An acidic surface poses a chemical problem: burying a carboxylate strips away its water, and a binder has to repay that cost while also fitting the nonpolar groups nearby. The site here, on a DUF2283 domain-containing protein from Micrococcaceae, mixed aspartates and glutamates with tyrosines and small hydrophobic side chains. The binder was a nanobody, numbered sequentially along its chain. All structures were predicted, and every outcome was computed from their interfaces rather than measured.

Target: MKMTFDAEVCAAYIQLASEIATVDDSWPLDGFIAGIDDVIVDLNADRNVLGIEILGKYGDGPEIILAAIADGSVANALAAEGFDCPELRGNPDITIQLIN

Starting nanobody, the first baseline: QVQLVESGGGLVQAGGSLRLSCAASGRRFGRITLAWFRQAPGKEREFVAAVNVNGPATYADSVKGRFTISRDNAKNTVFLQMNSLKPEDTAVYYCAARRGGILRESERTYHYWGQGTQVTVSS

Backbone model:
């Protein structure tokens, strides 16, 4: 699984759809994840998940985001709002691409 | 949680210039992307420009080269400099904000909206 990380804005993106379609809606998750400022779900017009944006704290690297994925916090927050993302369960193997 | 107040709209002759401002307040979370949208009578609201906290910006094709979006992070203010205005630019201009740093063009990806400011370009 590929995650991009932009150090200038301390944000990661995970593309879950095999091809990025037009983002029709962004749904910011409610709830608290330690070390994570925000999680935003990108949806197509049919409300299928295209990808997720994970916003870390300013000055942090991607390690805190990886920890929140690995411990299930991100998948649990998604599920609490009705988004089933099985790719994020079970401590997925993530390749980081640094951008910017 | 975020309040947006637009200003700077008005009546201007074709070929003229106008500068819009939008003050953002009440923000409690990290990075916010700021944008301008516009809506002409009888048309759907359309994307104009967006800018993130570090200054990268994107523009609708119809305004590229004529409009410039910018922000002052210390004052939580976004600006839209509009040059070479055309009658087709006549619209209510809305300031919008989204949680997150990715530049998005769909209005549904923006979570907070101002009440709008009218721009009228006369021929």
């Amino acid at each position: 699984m590929k995650m991009t990380f932009d150090a200038e804005v301390c944000a990661a993106y995970i593309q879950l759809a095999s091809e990025i379609a037009t983002v029709d809606d962004s749904w910011p998750l409610d709830g608290f994840i330690a070390g994570i400022d925000d999680v935003i779900v990108d949806l197509n017009a049919d409300r299928n998940v295209l990808g997720i944006e994970i916003l870390g704290k300013y000055g942090d690297g991607p390690e805190i985001i990886l920890a929140a994925i690995a411990d299930g916090s991100v998948a649990n927050a998604l599920a609490a709002e009705g988004f089933d993302c099985p790719e994020l369960r079970g401590n997925p193997d993530i390749t980081i691409q640094l951008i910017n | 949680q975020v309040q947006l107040v637009e200003s700077g709209g008005g009546l201007v002759q074709a070929g003229g210039s106008l500068r819009l401002s939008c003050a953002a307040s009440g923000r409690r979370f990290g990075r916010i992307t700021l944008a301008w949208f516009r809506q002409a009578p009888g048309k759907e609201r359309e994307f104009v420009a967006a800018v993130n906290v570090n200054g990268p910006a994107t523009y609708a094709d119809s305004v590229k080269g004529r409009f410039t979006i910018s922000r002052d992070n210390a004052k939580n203010t976004v600006f839209l400099q509009m040059n070479s205005l055309k009658p087709e630019d006549t619209a209510v201009y809305y300031c919008a904000a989204r949680r997150g740093g990715i530049l998005r063009e769909s209005e549904r990806t923006y979570h907070y909206w101002g009440q709008g400011t009218q721009v009228t370009v006369s021929s």

## Step 1: R108N

In the binder's CDR3, R108 formed a salt bridge with target D24 and lay against D25. Under R108N, predicted binding was better, and the variant became the baseline. The asparagine touched D24 and hydrogen-bonded to the target's V23 backbone, which may have outweighed the lost charge pair.

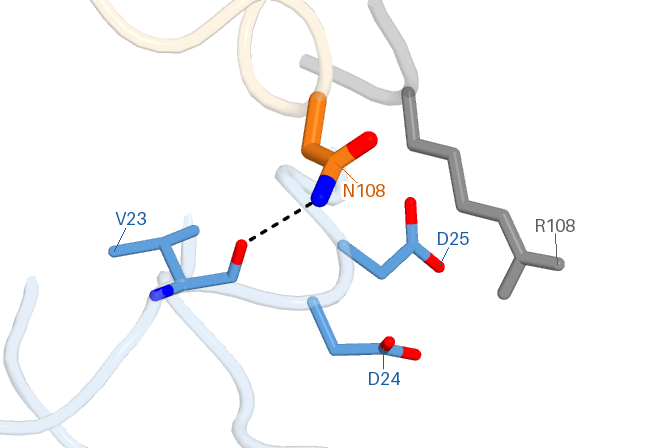
R108N beside target V23, D24 and D25, with the old side chain gray, the new one orange and target residues blue. Each close-up shows one of several predicted models, with close polar atoms joined by dashes; the discussion ignores those that don't recur across predictions.

## Step 2: R104Y

CDR3's R104 paired with target D42. The computed verdict on R104Y was sharply reduced binding, so it was dropped. The model could not place the variant reliably, suggesting that this baseline needed a positive charge near D42.

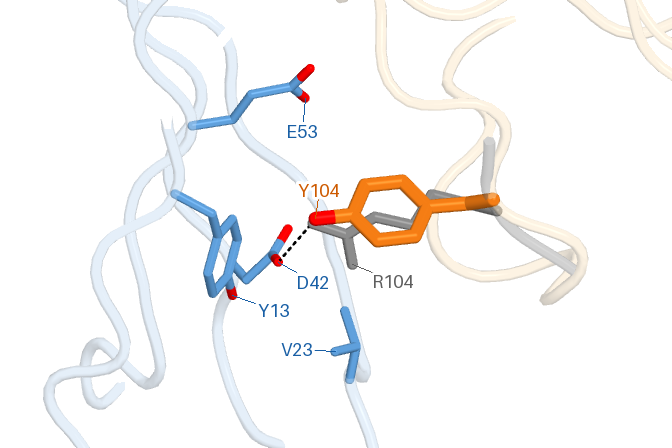
R104Y with target Y13, V23, D42 and E53.

## Step 3: R99A

CDR3's R99 rested on target P28, salt-bridged D38 and hydrogen-bonded to the L29 backbone. Carrying R99A, the binder was predicted to attach far less firmly, and the arginine stayed. No dependable pose emerged, plausibly because alanine offered neither the reach nor the charge.

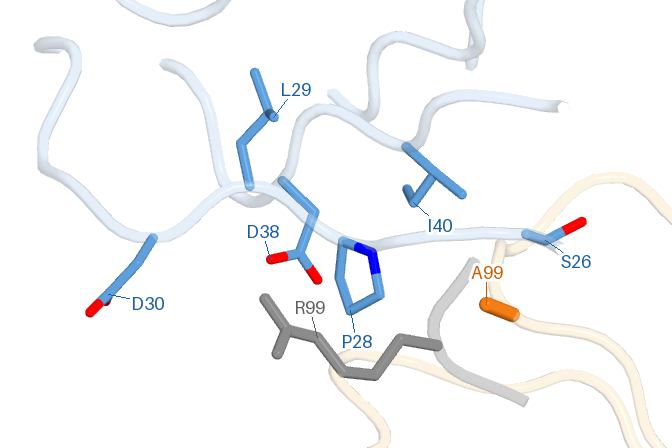
R99A with target P28, L29, D30 and D38.

## Step 4: N52V

In CDR2, N52 leaned on target V9. Against the baseline, N52V was predicted to bind about the same, and was not kept. Valine made no lasting contact, and binder N54 lost its hydrogen bond to the target's E8 backbone. Apparently neither interaction mattered much.

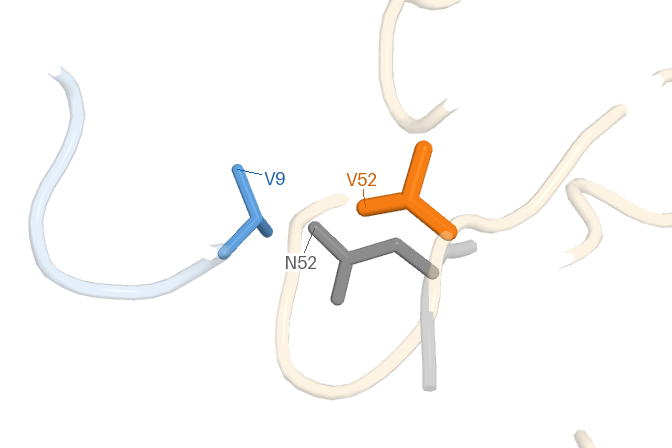
N52V beside target V9.

## Step 5: N108M

Binder N108 touched target D24 and bonded to the V23 backbone. Under N108M, modelled binding was essentially unaffected, so asparagine remained. Methionine kept only the D24 contact, which suggests that the hydrogen bond alone did not explain step 1.

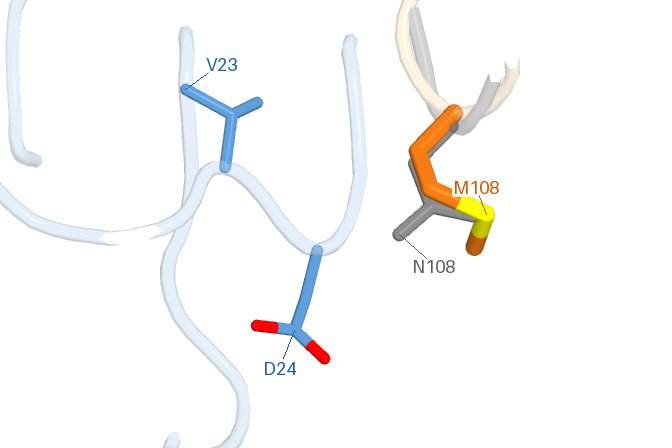
N108M beside target V23 and D24.

## Step 6: R98N/R104K

These CDR3 arginines formed salt bridges, R98 with target E53 and R104 with D42. The prediction for R98N/R104K was greatly reduced binding, and both swaps were discarded. The pose became uncertain. Losing the charge at 98 was a plausible cause, but lysine might also have been a poor substitute at 104.

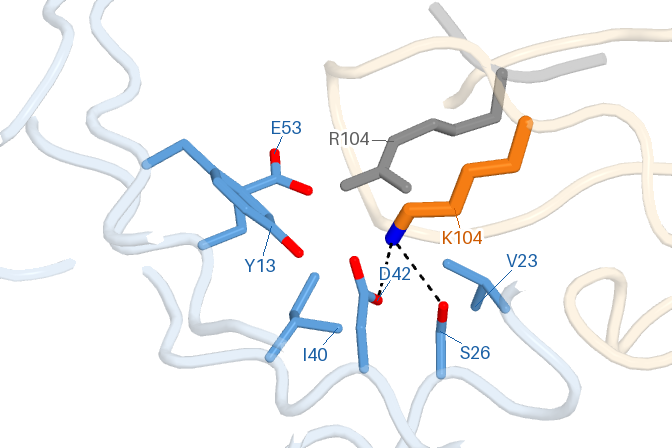
R104K with target Y13, D42 and E53.

## Step 7: I102S

CDR3's I102 nestled against target Y13 and E53, its backbone hydrogen-bonded to E53. Carrying I102S, the binder was expected to hold much less firmly, so the baseline stood. No trustworthy placement was found. Serine was probably too small to cover the tyrosine ring.

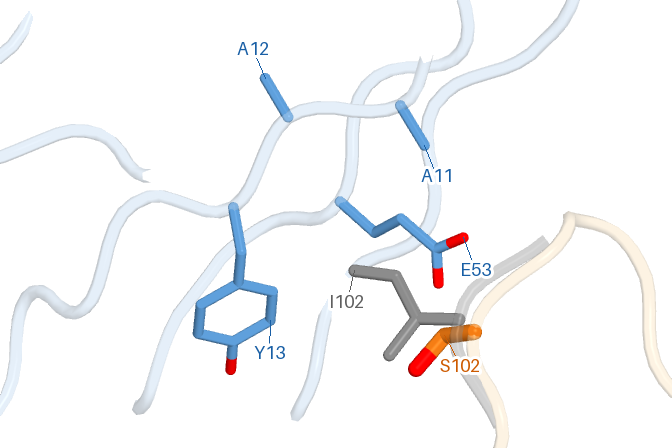
I102S laid onto the earlier pose, with target Y13 and E53.

## Step 8: G101H

CDR3's G101 offered target E53 a backbone hydrogen bond. Compared with the baseline, G101H was predicted to bind far tighter, and it was adopted. Histidine preserved the bond and reached target V9, probably filling space that glycine had left empty. Binder N54 shifted from target E8 and Y58 toward V9, while binder R104 and T109 gained contact with target V23 and D25, respectively.

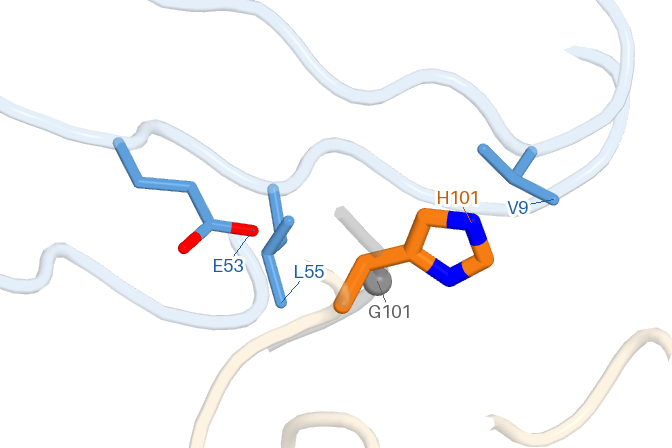
G101H with target V9, E53 and L55.

## Step 9: G30R/I102R

In CDR1, G30 only grazed target D37, while CDR3's I102 lay against target Y13 and E53. Under G30R/I102R, predicted binding was better, and both swaps were carried forward. R30 settled against target Y58, adding a hydrogen bond through its own backbone. R102 retained isoleucine's contacts, presumably using its long carbon chain, and binder R28 and R31 engaged target D37. Neither swap could be credited separately.

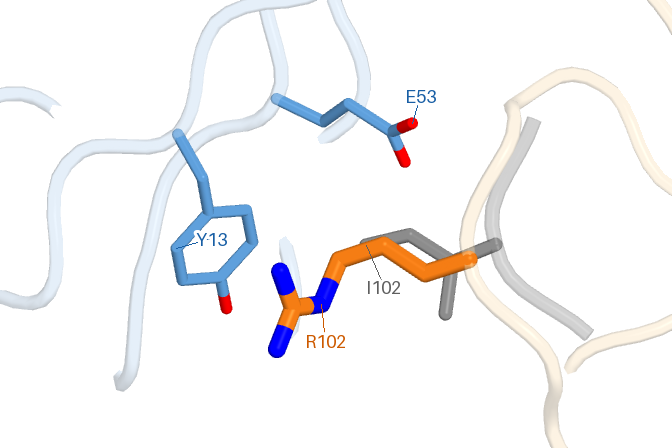
I102R beside target Y13 and E53.

## Step 10: R31G/G100A/S106R/T109L

CDR1's R31 salt-bridged target D37, touched L55 and Y58, and bonded to the V9 and G56 backbones. In CDR3, G100 skimmed target I40, E53 and L55, S106 skimmed V23 and D24, and T109 rested on D25 and S26.

The computed verdict was much weaker binding, and the set was rejected. In a changed pose, G31 held nothing steadily, A100 made glancing contacts, R106 paired with target D25, and L109 met target P28 and I40. Removing R31 was a likely, though unisolated, cause.

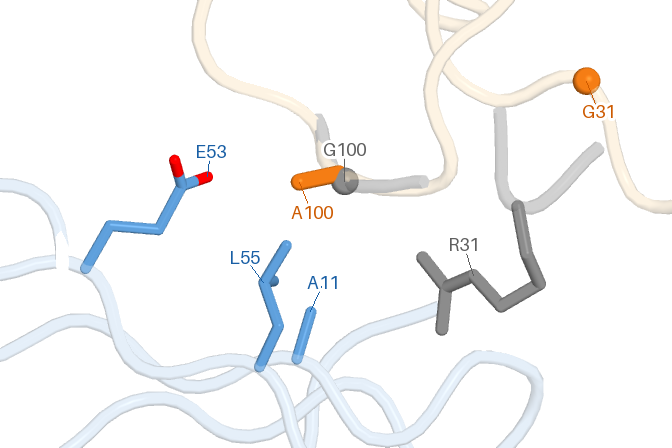
R31G/G100A with target A11, E53 and L55, the old binder laid onto the new pose.

## Step 11: V53A/N108R

CDR2's V53 touched target V9, and N108 by now only brushed target D24, D25 and S26. Carrying V53A/N108R, the binder was predicted to attach far less firmly, and neither swap was kept. The pose changed, with A53 out of steady contact and R108 against target P28. Either swap could have been responsible.

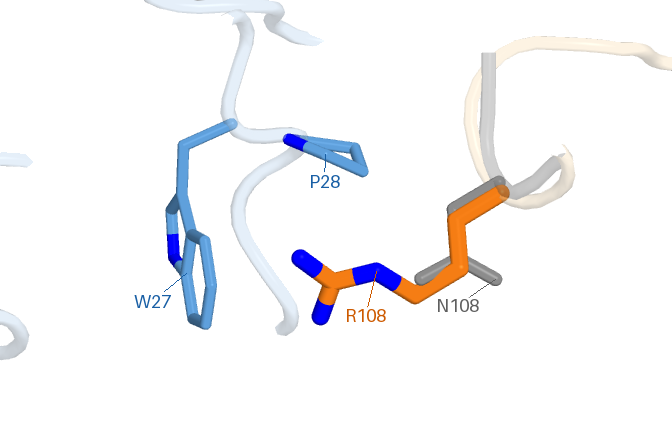
N108R near target W27 and P28, the old binder laid onto the new pose.

## Step 12: R30W/R31V/N54H/R102L

Binder R30 lay on target Y58, R31 spanned V9, D37, L55, G56 and Y58, N54 touched E8 and V9, and R102 covered Y13 and E53. Relative to the baseline, this variant was predicted to bind more weakly and was set aside.

W30 and L102 kept their packing but lost backbone hydrogen bonds, and V31 touched only target V9. H54 bonded to target D6, E8 and N100, perhaps too little compensation for removing so much positive charge.

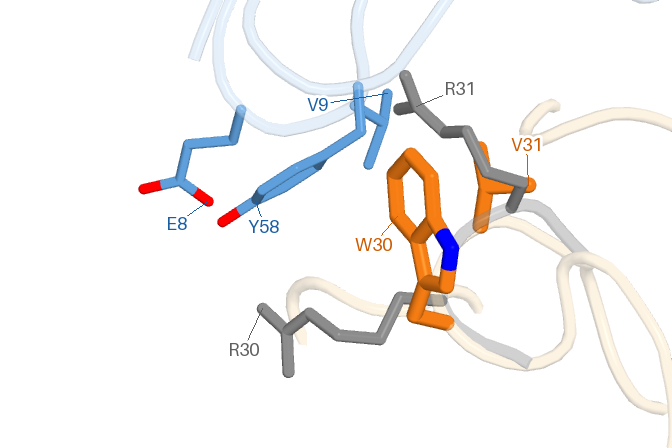
R31V/R30W with target E8, V9 and Y58, the old binder laid onto the new pose.

## Step 13: N108R

Binder N108 still sat lightly beside target D24, D25 and S26. Under N108R alone, modelled binding was far worse, so the baseline held. Arginine again met target P28 in an altered pose. This swap could therefore have accounted for step 11, although the contacts did not explain why the binder moved.

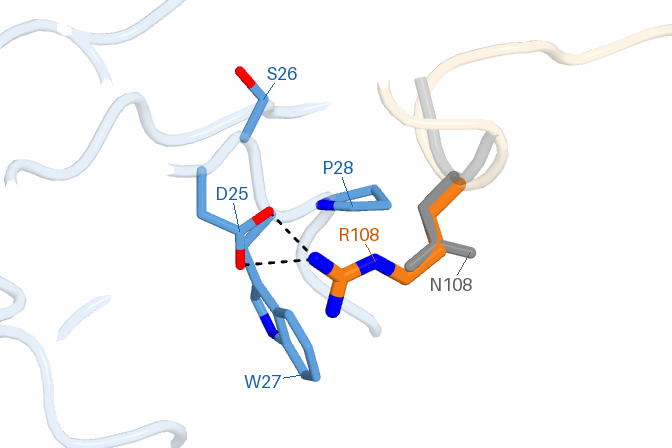
N108R with target D25, S26, W27 and P28, the old binder laid onto the new pose.

## Step 14: R28D/R30I/S106T/T109R

In CDR1, R28 bonded to the backbone of target D37 and R30 lay on target Y58. In CDR3, S106 grazed target V23 and D24, and T109 touched D25 and S26. The predicted verdict was steeply reduced binding, and all four swaps were dropped. No reliable pose remained. An aspartate near D37 might have been repelled, but the other swaps could also have contributed.

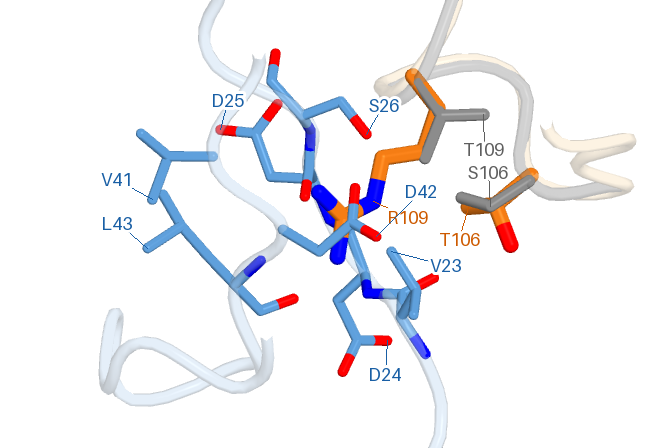
T109R/S106T laid onto the earlier pose, with target V23, D24, D25 and S26.

## Step 15: N54R/P56S/R104Y/N108R

In CDR2, N54 touched target E8 and V9, while P56 had no regular partner. In CDR3, R104 touched target V23 and salt-bridged D42, and N108 brushed D24, D25 and S26. Carrying all four swaps, the binder was predicted to attach more firmly, and it became the baseline.

R54 salt-bridged target D6 and E8 and bonded to the N100 backbone, while S56 stayed unengaged. Y104 lay against target V23 and hydrogen-bonded to D42. R108 paired with target D24 and D25, despite approaching the like-charged R47.

Both R104Y and N108R had fared badly alone. Binder R102, absent in step 2, now salt-bridged D42 and may have freed position 104 from that job. R54 may have steadied the pose, though no swap was isolated.

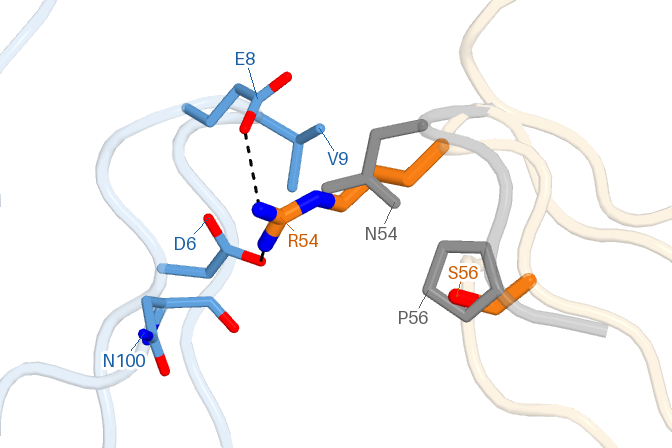
N54R/P56S with target D6, E8, V9 and N100.

## Step 16: R54H/R102I/Y104H/H111I

Binder R54 paired with target D6 and E8, R102 and Y104 both engaged target D42, and CDR3's H111 touched target P28 and bonded to the S26 backbone. Against the baseline, the variant was predicted to bind far more weakly and was discarded.

H54 managed only a hydrogen bond to D6. I102 still covered target Y13 and E53 but lost the D42 salt bridge, H104 kept a hydrogen bond to D42, and I111 scarcely reached P28. Binder R99 also lost its links to target L29 and D30. The combined loss of charge pairs probably hurt.

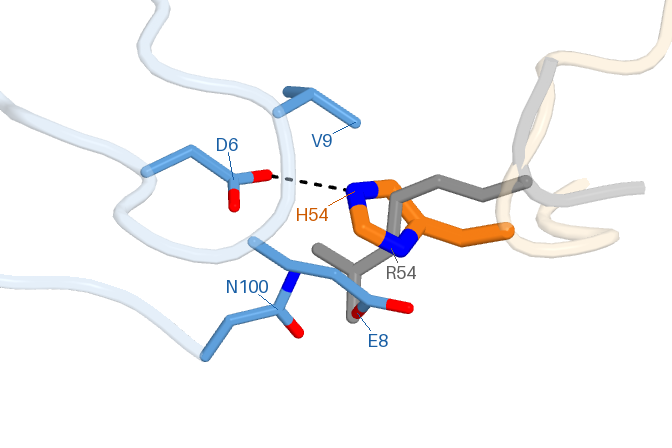
R54H with target D6, E8, V9 and N100.

## What the target wants

The best design came from step 15, with a confidently modelled interface and far better predicted binding than the start. It differed by G30R/N54R/P56S/G101H/I102R/R104Y.

Final nanobody: QVQLVESGGGLVQAGGSLRLSCAASGRRFRRITLAWFRQAPGKEREFVAAVNVRGSATYADSVKGRFTISRDNAKNTVFLQMNSLKPEDTAVYYCAARRGHRLYESERTYHYWGQGTQVTVSS

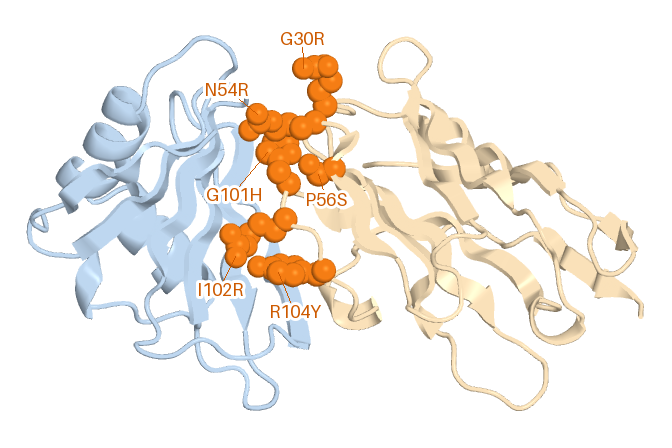
The final complex, with the target pale blue, the binder pale orange and side chains that differ from the start as orange spheres.

The predictions favored arginines facing the target's acids: binder R28 and R31 at D37, R54 at D6 and E8, R98 at D42 and E53, and R99 at D30 and D38. Of these, only R99 was tested alone. They also favored shape, with histidine at 101 against target V9 and a sizeable side chain at 102 over target Y13, where arginine could also reach D42.

Binder positions 104 and 108 depended on context. Tyrosine at 104 was tolerated in a design with R102 beside D42, and arginine at 108 twice scored as a liability on its own before fitting into the final combination. The predictions argued against shrinking 99 or 102, stripping arginines from CDR1, leaving D42 without a positive partner, and assuming that any added positive charge would help.